Designing a minibinder against a Pseudomonas MarR family regulator

The target is a MarR family winged helix-turn-helix transcriptional regulator from Pseudomonas.

Target sequence: MLDLKSTTTQQIAMEAFFFGYQAFTAKADEMLARRGLSRVHHRILFFIAKYPGLSMKELLGYLGVSKQALNTPLRQLLEMNLVQSLAAEDDKRKRLLGFTAEGAKLEQALRREQAKLLQRVFNEAGETAVSGWLQVNQTLGHSRQSGTVEG

Starting binder: SSLRIVEIRLEKKSGDVSSASFDDDDDDDGFPYYQLSEDGTKVSVLLMDDDDDLYSYDYDVKSMTVVVDGDTVTLTFTLKSGDVLTLTLVPED

Predicted structure:
Amino acid sequence: MLDLKSTTTQQIAMEAFFFGYQAFTAKADEMLARRGLSRVHHRILFFIAKYPGLSMKELLGYLGVSKQALNTPLRQLLEMNLVQSLAAEDDKRKRLLGFTAEGAKLEQALRREQAKLLQRVFNEAGETAVSGWLQVNQTLGHSRQSGTVEG
Amino acid sequence: SSLRIVEIRLEKKSGDVSSASFDDDDDDDGFPYYQLSEDGTKVSVLLMDDDDDLYSYDYDVKSMTVVVDGDTVTLTFTLKSGDVLTLTLVPED
């Protein structure tokens, strides 16, 4: 059915990727926008959830962004009491990043909505399609491990 | 809309003064940043160091005054140590 060398197949894949991603992020974007927050804030919340107690330097490394792109969104999360600074064990002045109770609730709500969408979509698409989707996306993610790829 | 710190000045009880100035919007977006405790007895100033790590300097507050002059806001903290901490803030673009 699919011709992997076809320009038409490639154009369909590009559109599906763009619109699939827009659909995947739509509810989370809406929930964040009600609080005046954007996708960069969501990415910060994601890494704090994945690595509790990460340093600012580690966060910059995971996000792959400049200090200028991170600092204002991070300060906003601190001001809104969604993120808090925590004293490092080995240096009482050094601050690590963690959730407040309200920040944890927000991240969990975002995660739950995206999981609900994935569950519905996976049930409709079926196991073979999900396995193929995972393989394609994991292959794509590997291709950018050492260099910058526009996403 | 929000305010940013452009100067931090610490005058020790001894009379020694140290200060740091923070240029306009191209280098320290969002930091330094300060937090005052709910009861007003503690202030923390959050800064980034040269290695991109976040640091906090914490002070016990005896009293605070606020002076507004045009767009400039000056917060002066008389500290329990006898030192005086001054934060000068201006609007962000």

All structures and binding effects below are computed predictions, not experimental measurements.

1. Should Y55W go into the affinity-maturation round? Prediction: Optional; binding seems unaffected. The binder's Tyr55 sits on strand 5, against target Arg93 and Lys94. Tryptophan offers those long side chains a similar flat surface and touches the same residues. The starting design remains the current lead.

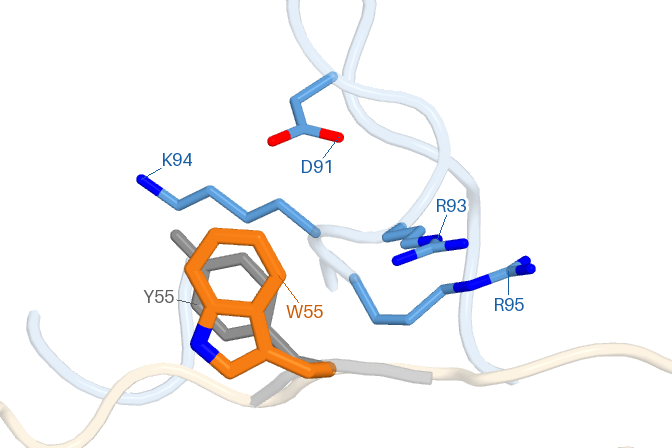
Y55W beside target Asp91, Arg93, Lys94 and Arg95, with the old side chain gray, the new one orange and target residues blue. The close-ups each come from a single predicted structure, whose polar contacts are dashed; some don't hold up in repeat predictions, and the text doesn't count them.

2. Does binding survive D26K + D29H + D53K intact? Prediction: No, it weakens greatly, and the mutant cannot be placed reliably on the target. In the current lead, loop residue Asp26 has no lasting contact, Asp29 makes a backbone hydrogen bond to target Asn71, and Asp53 on strand 5 forms a salt bridge with target Lys94. Trading acids for lysines plausibly repels this basic surface, though no single substitution can be blamed.

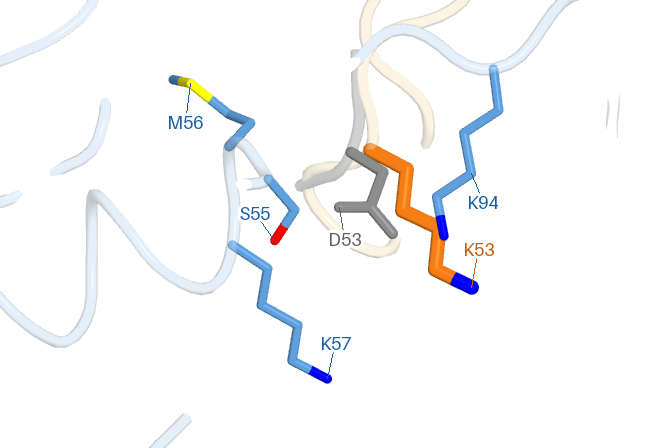
D53K near target Ser55, Met56, Lys57 and Lys94.

3. Does the D29N + G30V + L54G mutant show enhanced affinity over the current lead? Prediction: No, it is sharply diminished, with no trustworthy binding mode. The binder's Asp29 and Gly30 make backbone hydrogen bonds to target Asn71 and Arg75, while Leu54 on strand 5 pairs with the backbone of target Arg95 and leans on that residue. Valine may restrict the loop, and glycine may loosen the strand, but these effects cannot be separated.

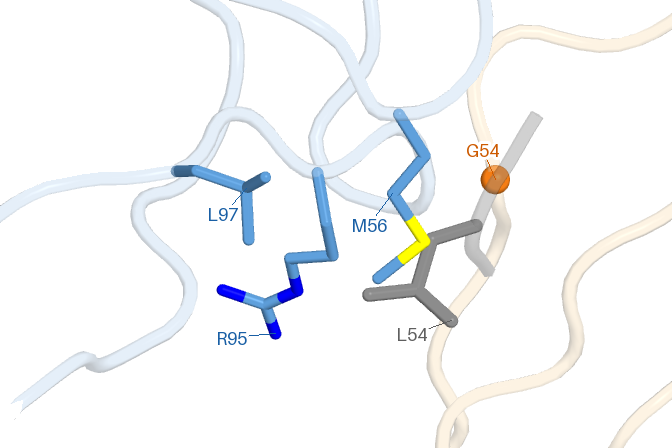
L54G near target Met56, Arg95 and Leu97.

4. Is binding worse or better with L46F + Y55L + S56Y? Prediction: Much worse, and the mutant's placement is uncertain. The binder's Leu46, on strand 4, only grazes target Leu78 and Ser85. Its Tyr55 rests against target Arg93 and Lys94, and its Ser56 pairs with the Arg93 backbone. New rings at 46 and 56 could crowd the interface while position 55 loses its flat face.

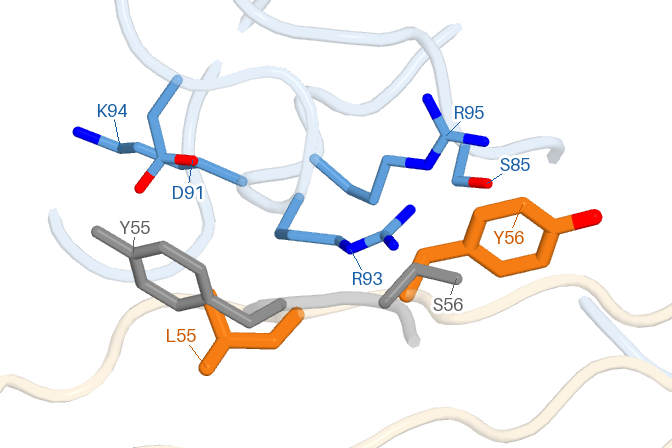
Y55L and S56Y near target Ser85, Asp91, Arg93, Lys94 and Arg95.

5. Does Y57T make the binder bind the target better? Prediction: No, it binds worse. The binder's Tyr57, further along strand 5, lies against target Arg93, whereas threonine keeps no lasting contact. An aromatic ring suits arginine's flat, charged end, and threonine is probably too short to replace it.

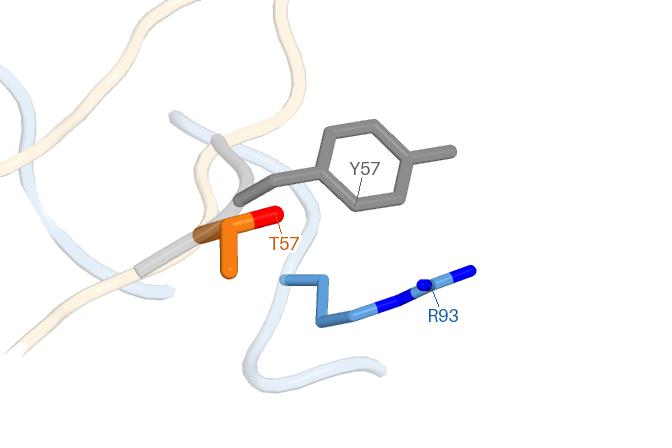
Y57T beside target Arg93.

6. Should D27P advance to affinity maturation? Prediction: Yes; it seems to boost binding. The binder's loop residue Asp27 only brushes target Gln68, and proline lightly touches Lys67 as well. Elsewhere, binder Phe31 reaches target Met56 and binder Ser2 hydrogen-bonds to target Glu79, although the bonds to target Asn71 and from binder Asp53 to target Lys57 go. Proline may help indirectly by stiffening the loop. This mutant becomes the current lead.

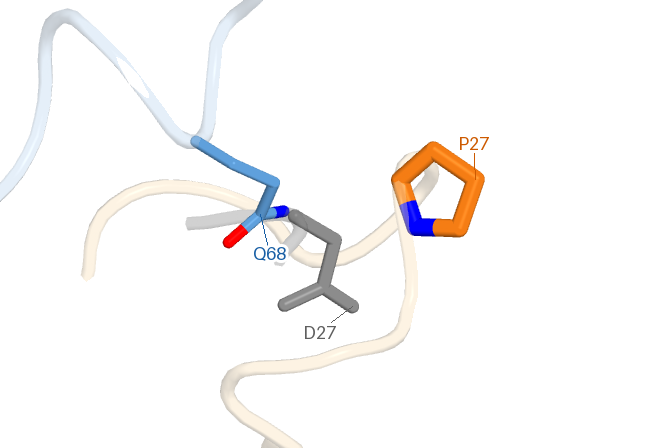
D27P near target Gln68, with the old binder laid onto the new pose.

7. Does binding come through P27D + Y59F + D93N intact? Prediction: No, it weakens. Binder position 27 stays at the fringe of target Lys67 and Gln68, and neither 59 on strand 5 nor 93 at the binder's end engages the target. However, binder Phe31 and Leu54 leave target Met56, and binder Ser2 loses target Glu79. This fits a benefit from proline, though the other substitutions may contribute. Pro27 is kept.

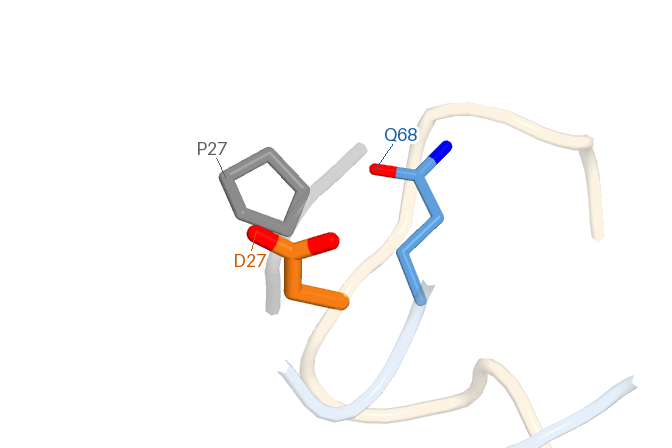
P27D near target Gln68.

8. Does G30N + D52S + D53E give enhanced affinity over the current lead? Prediction: Yes, enhanced. On binder strand 5, Ser52 preserves the backbone pairing with target Lys57 but gives up aspartate's contact with Leu60 and salt bridge to Lys67. Binder Glu53 keeps the salt bridge to target Lys94 and adds hydrogen bonds to target Ser55 and the Lys57 backbone. In the loop, Asn30 has no lasting contact, but neighbouring Phe31 gains a backbone bond to target Arg75. Glutamate's longer reach may help, though the credit belongs to the set, which becomes the current lead.

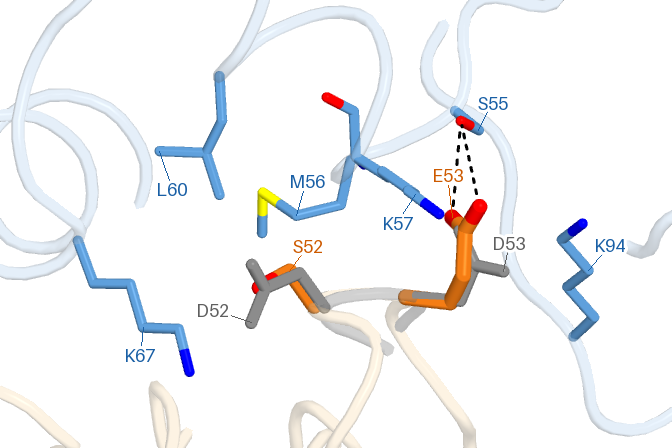
D52S and D53E near target Ser55, Met56, Lys57, Leu60, Lys67 and Lys94.

9. Is binding worse or better with L3M + L54A + E92M? Prediction: Far worse. Binder Ala54 retains its backbone pairing and its contact with target Met56, but no longer leans on Arg95 as leucine does. Binder Met92 lies against target Thr72 and Arg75 without glutamate's salt bridge to Arg75, and Met3 on strand 1 merely skims the target. The lost bulk and lost charge are both plausible causes.

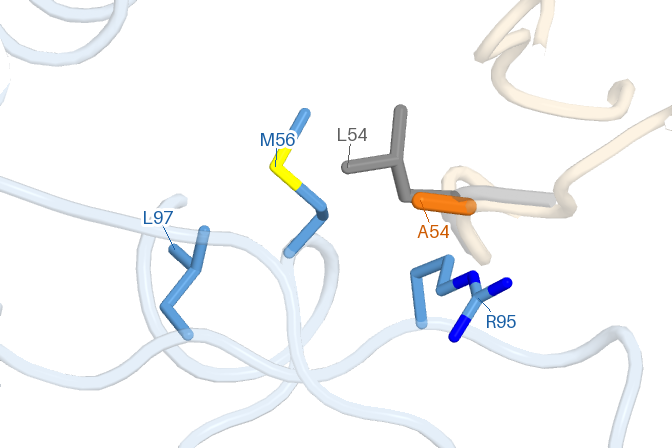
L54A near target Met56, Arg95 and Leu97.

10. Does Y55W make the current lead bind better? Prediction: No, it binds much worse. Tryptophan still meets target Arg93 and Lys94 and now reaches Asp91. Yet binder Phe31 loses target Met56 and Leu74, along with its backbone bond to Arg75. Since the same substitution is neutral in mutant 1, the larger ring may be tolerated only in some backgrounds, here shifting the binder at the expense of hydrophobic contact.

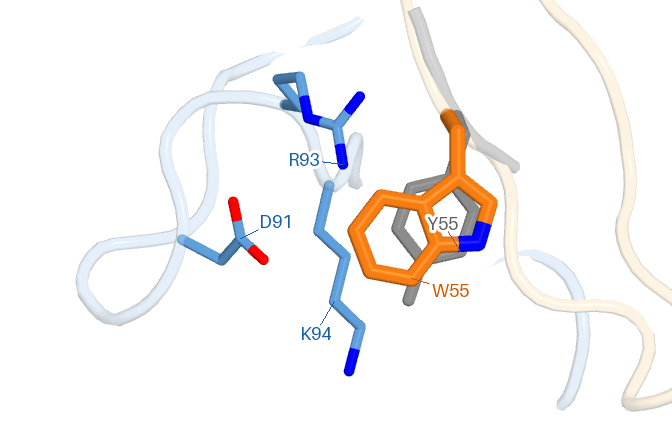
Y55W beside target Asp91, Arg93 and Lys94.

11. Should S56E go into the affinity-maturation round? Prediction: No; it seems to undermine binding. Like serine, binder Glu56 pairs with the backbone of target Arg93 and touches Arg95, and it adds a salt bridge to Arg95. Meanwhile, hydrogen bonds from binder Phe31 to target Arg75 and binder Glu53 to target Ser55 disappear, while binder Asn30 gains one to target Lys67. These exchanges do not clearly explain the decline, and the substitution is not kept.

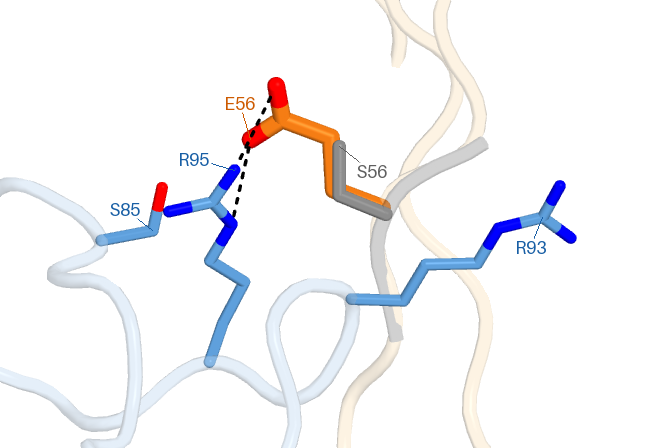
S56E near target Ser85, Arg93 and Arg95.

12. Does binding survive D29S intact? Prediction: No, it weakens. The binder's loop residue Asp29 lightly touches target Lys67 and Asn71, while serine brushes only Lys67. The hydrogen bonds from binder Phe31 to target Arg75 and binder Glu53 to target Ser55 again vanish. With so little direct contact at position 29, the cause is unclear.

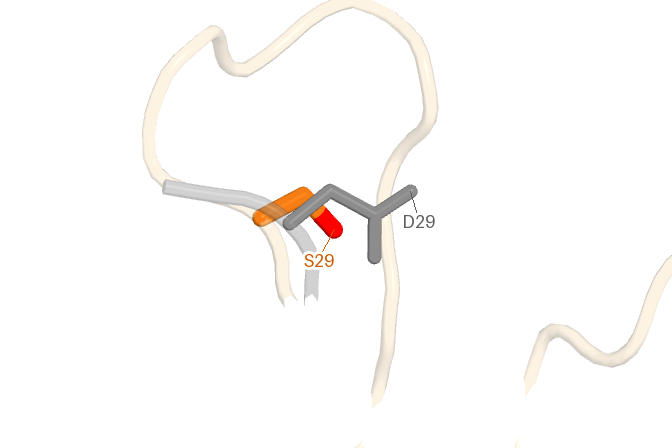
D29S, with no target residue close enough to be drawn.

13. Does the L3V mutant show enhanced affinity over the current lead? Prediction: No, comparable. Leu3 on binder strand 1 has no lasting target contact, and valine only grazes target Glu79. A modest hydrophobic swap at the rim probably changes little, and the current lead stands.

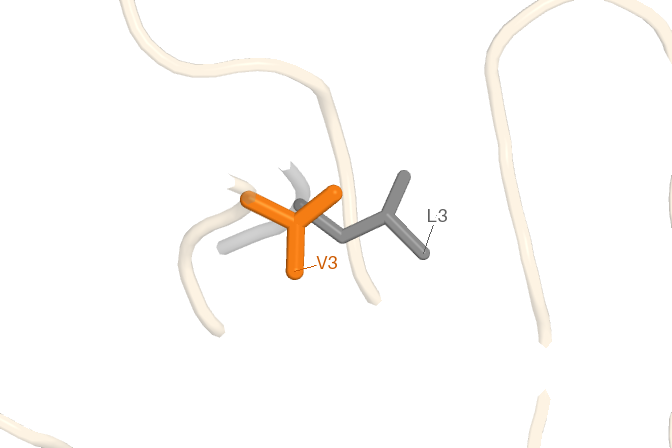
L3V, with no target residue near enough to appear.

14. Is binding worse or better with L3Y + E38K + S56E? Prediction: Worse. Binder Tyr3 just brushes target Arg75, and loop position 38 stays out of contact. Binder Glu56 again bridges to target Arg95, but binder Phe31 loses target Met56, Leu74 and its backbone bond to Arg75. As in mutant 10, the decline accompanies a less engaged Phe31, though the substitution responsible is unknown.

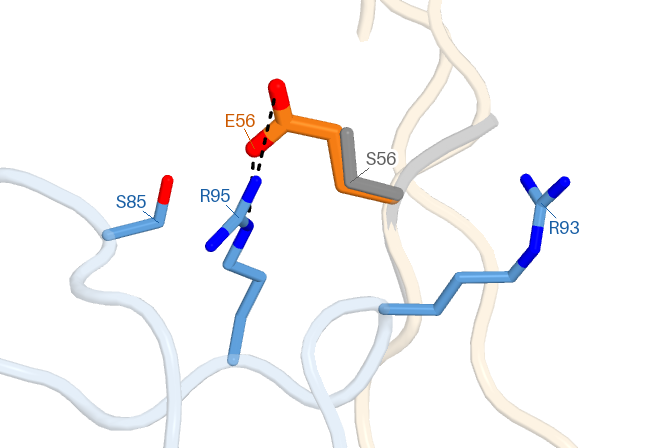
S56E beside target Ser85, Arg93 and Arg95.

15. Does D29S + P32A + S56E make the binder bind better? Prediction: Yes, binding goes up. Binder Ser29 now makes a backbone hydrogen bond to target Asn71, Pro27 bonds backbone to backbone with target Lys67, and Glu56 bridges to target Arg95. Ala32 on binder strand 3, like proline, only skims target Arg75. The Phe31 and Glu53 hydrogen bonds lost in mutants 11 and 12 are lost here too, so they appear dispensable. Because D29S and S56E each score worse alone, removing the proline may let the loop settle in a way that suits them, but P32A is never tested by itself. The combination becomes the current lead.

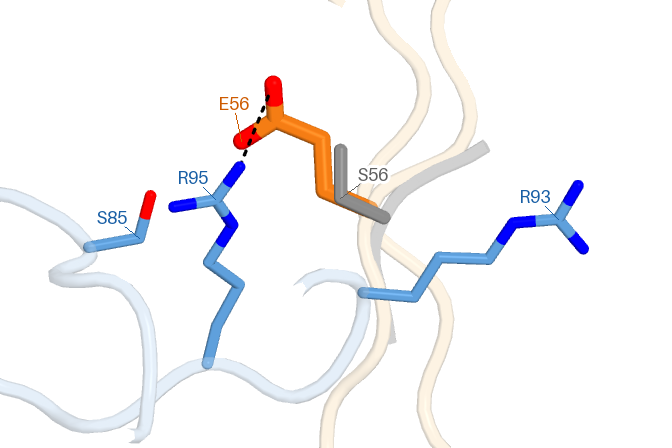
S56E with target Ser85, Arg93 and Arg95 around it.

16. Should E92D advance to affinity maturation? Prediction: Optional; binding seems unaffected. Near the binder's end, aspartate keeps glutamate's salt bridge to target Arg75, suggesting that charge matters more than length here. Binder Arg4 leaves that same arginine and binder Tyr33 gains contact with target Glu79, with no clear net effect. Glu92 is retained.

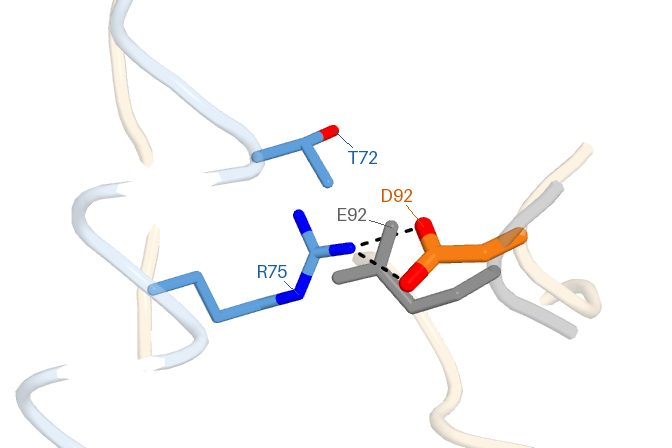
E92D near target Thr72 and Arg75.

The best design overall is mutant 15, carrying D27P + D29S + G30N + P32A + D52S + D53E + S56E. It is predicted to bind far better than the starting design, and its modelled interface is confident.

Final binder: SSLRIVEIRLEKKSGDVSSASFDDDDPDSNFAYYQLSEDGTKVSVLLMDDDSELYEYDYDVKSMTVVVDGDTVTLTFTLKSGDVLTLTLVPED

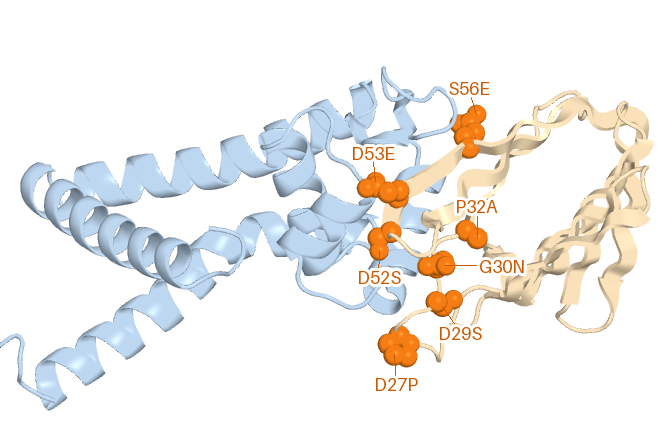
The whole final complex, with the target pale blue, the binder pale orange and side chains that differ from the start as orange spheres.

The predictions favor a binder whose strand 5 pairs, through the backbone at 52, 54 and 56, with target Lys57, Arg95 and Arg93. Along that strand they favor an acid at 53 for target Lys94, leucine at 54 against target Met56 and Arg95, and tyrosines at 55 and 57 against target Arg93. Serine serves at 52 in the combination tested, and an acid of either length at 92 complements target Arg75.

They also favor a hydrophobic anchor, with binder Phe31 seated among target Met56, Leu74 and Leu78 and flanked by binder Tyr33 and Met48. Although these binder residues are never substituted, every mutant in which Phe31 leaves target Met56 fares worse. Proline at 27 helps the adjoining loop, whereas Ser29 and Glu56 are favored only together with Ala32.

The predictions argue against shortening Tyr57 or putting tryptophan at 55 in the improved binder. Less certainly, since these come in groups, they disfavor shrinking Leu54, crowding 46 and 56 with rings, and removing the acids that face this basic surface. An added salt bridge is not by itself a predicted gain, so each substitution needs judging in the design that will carry it.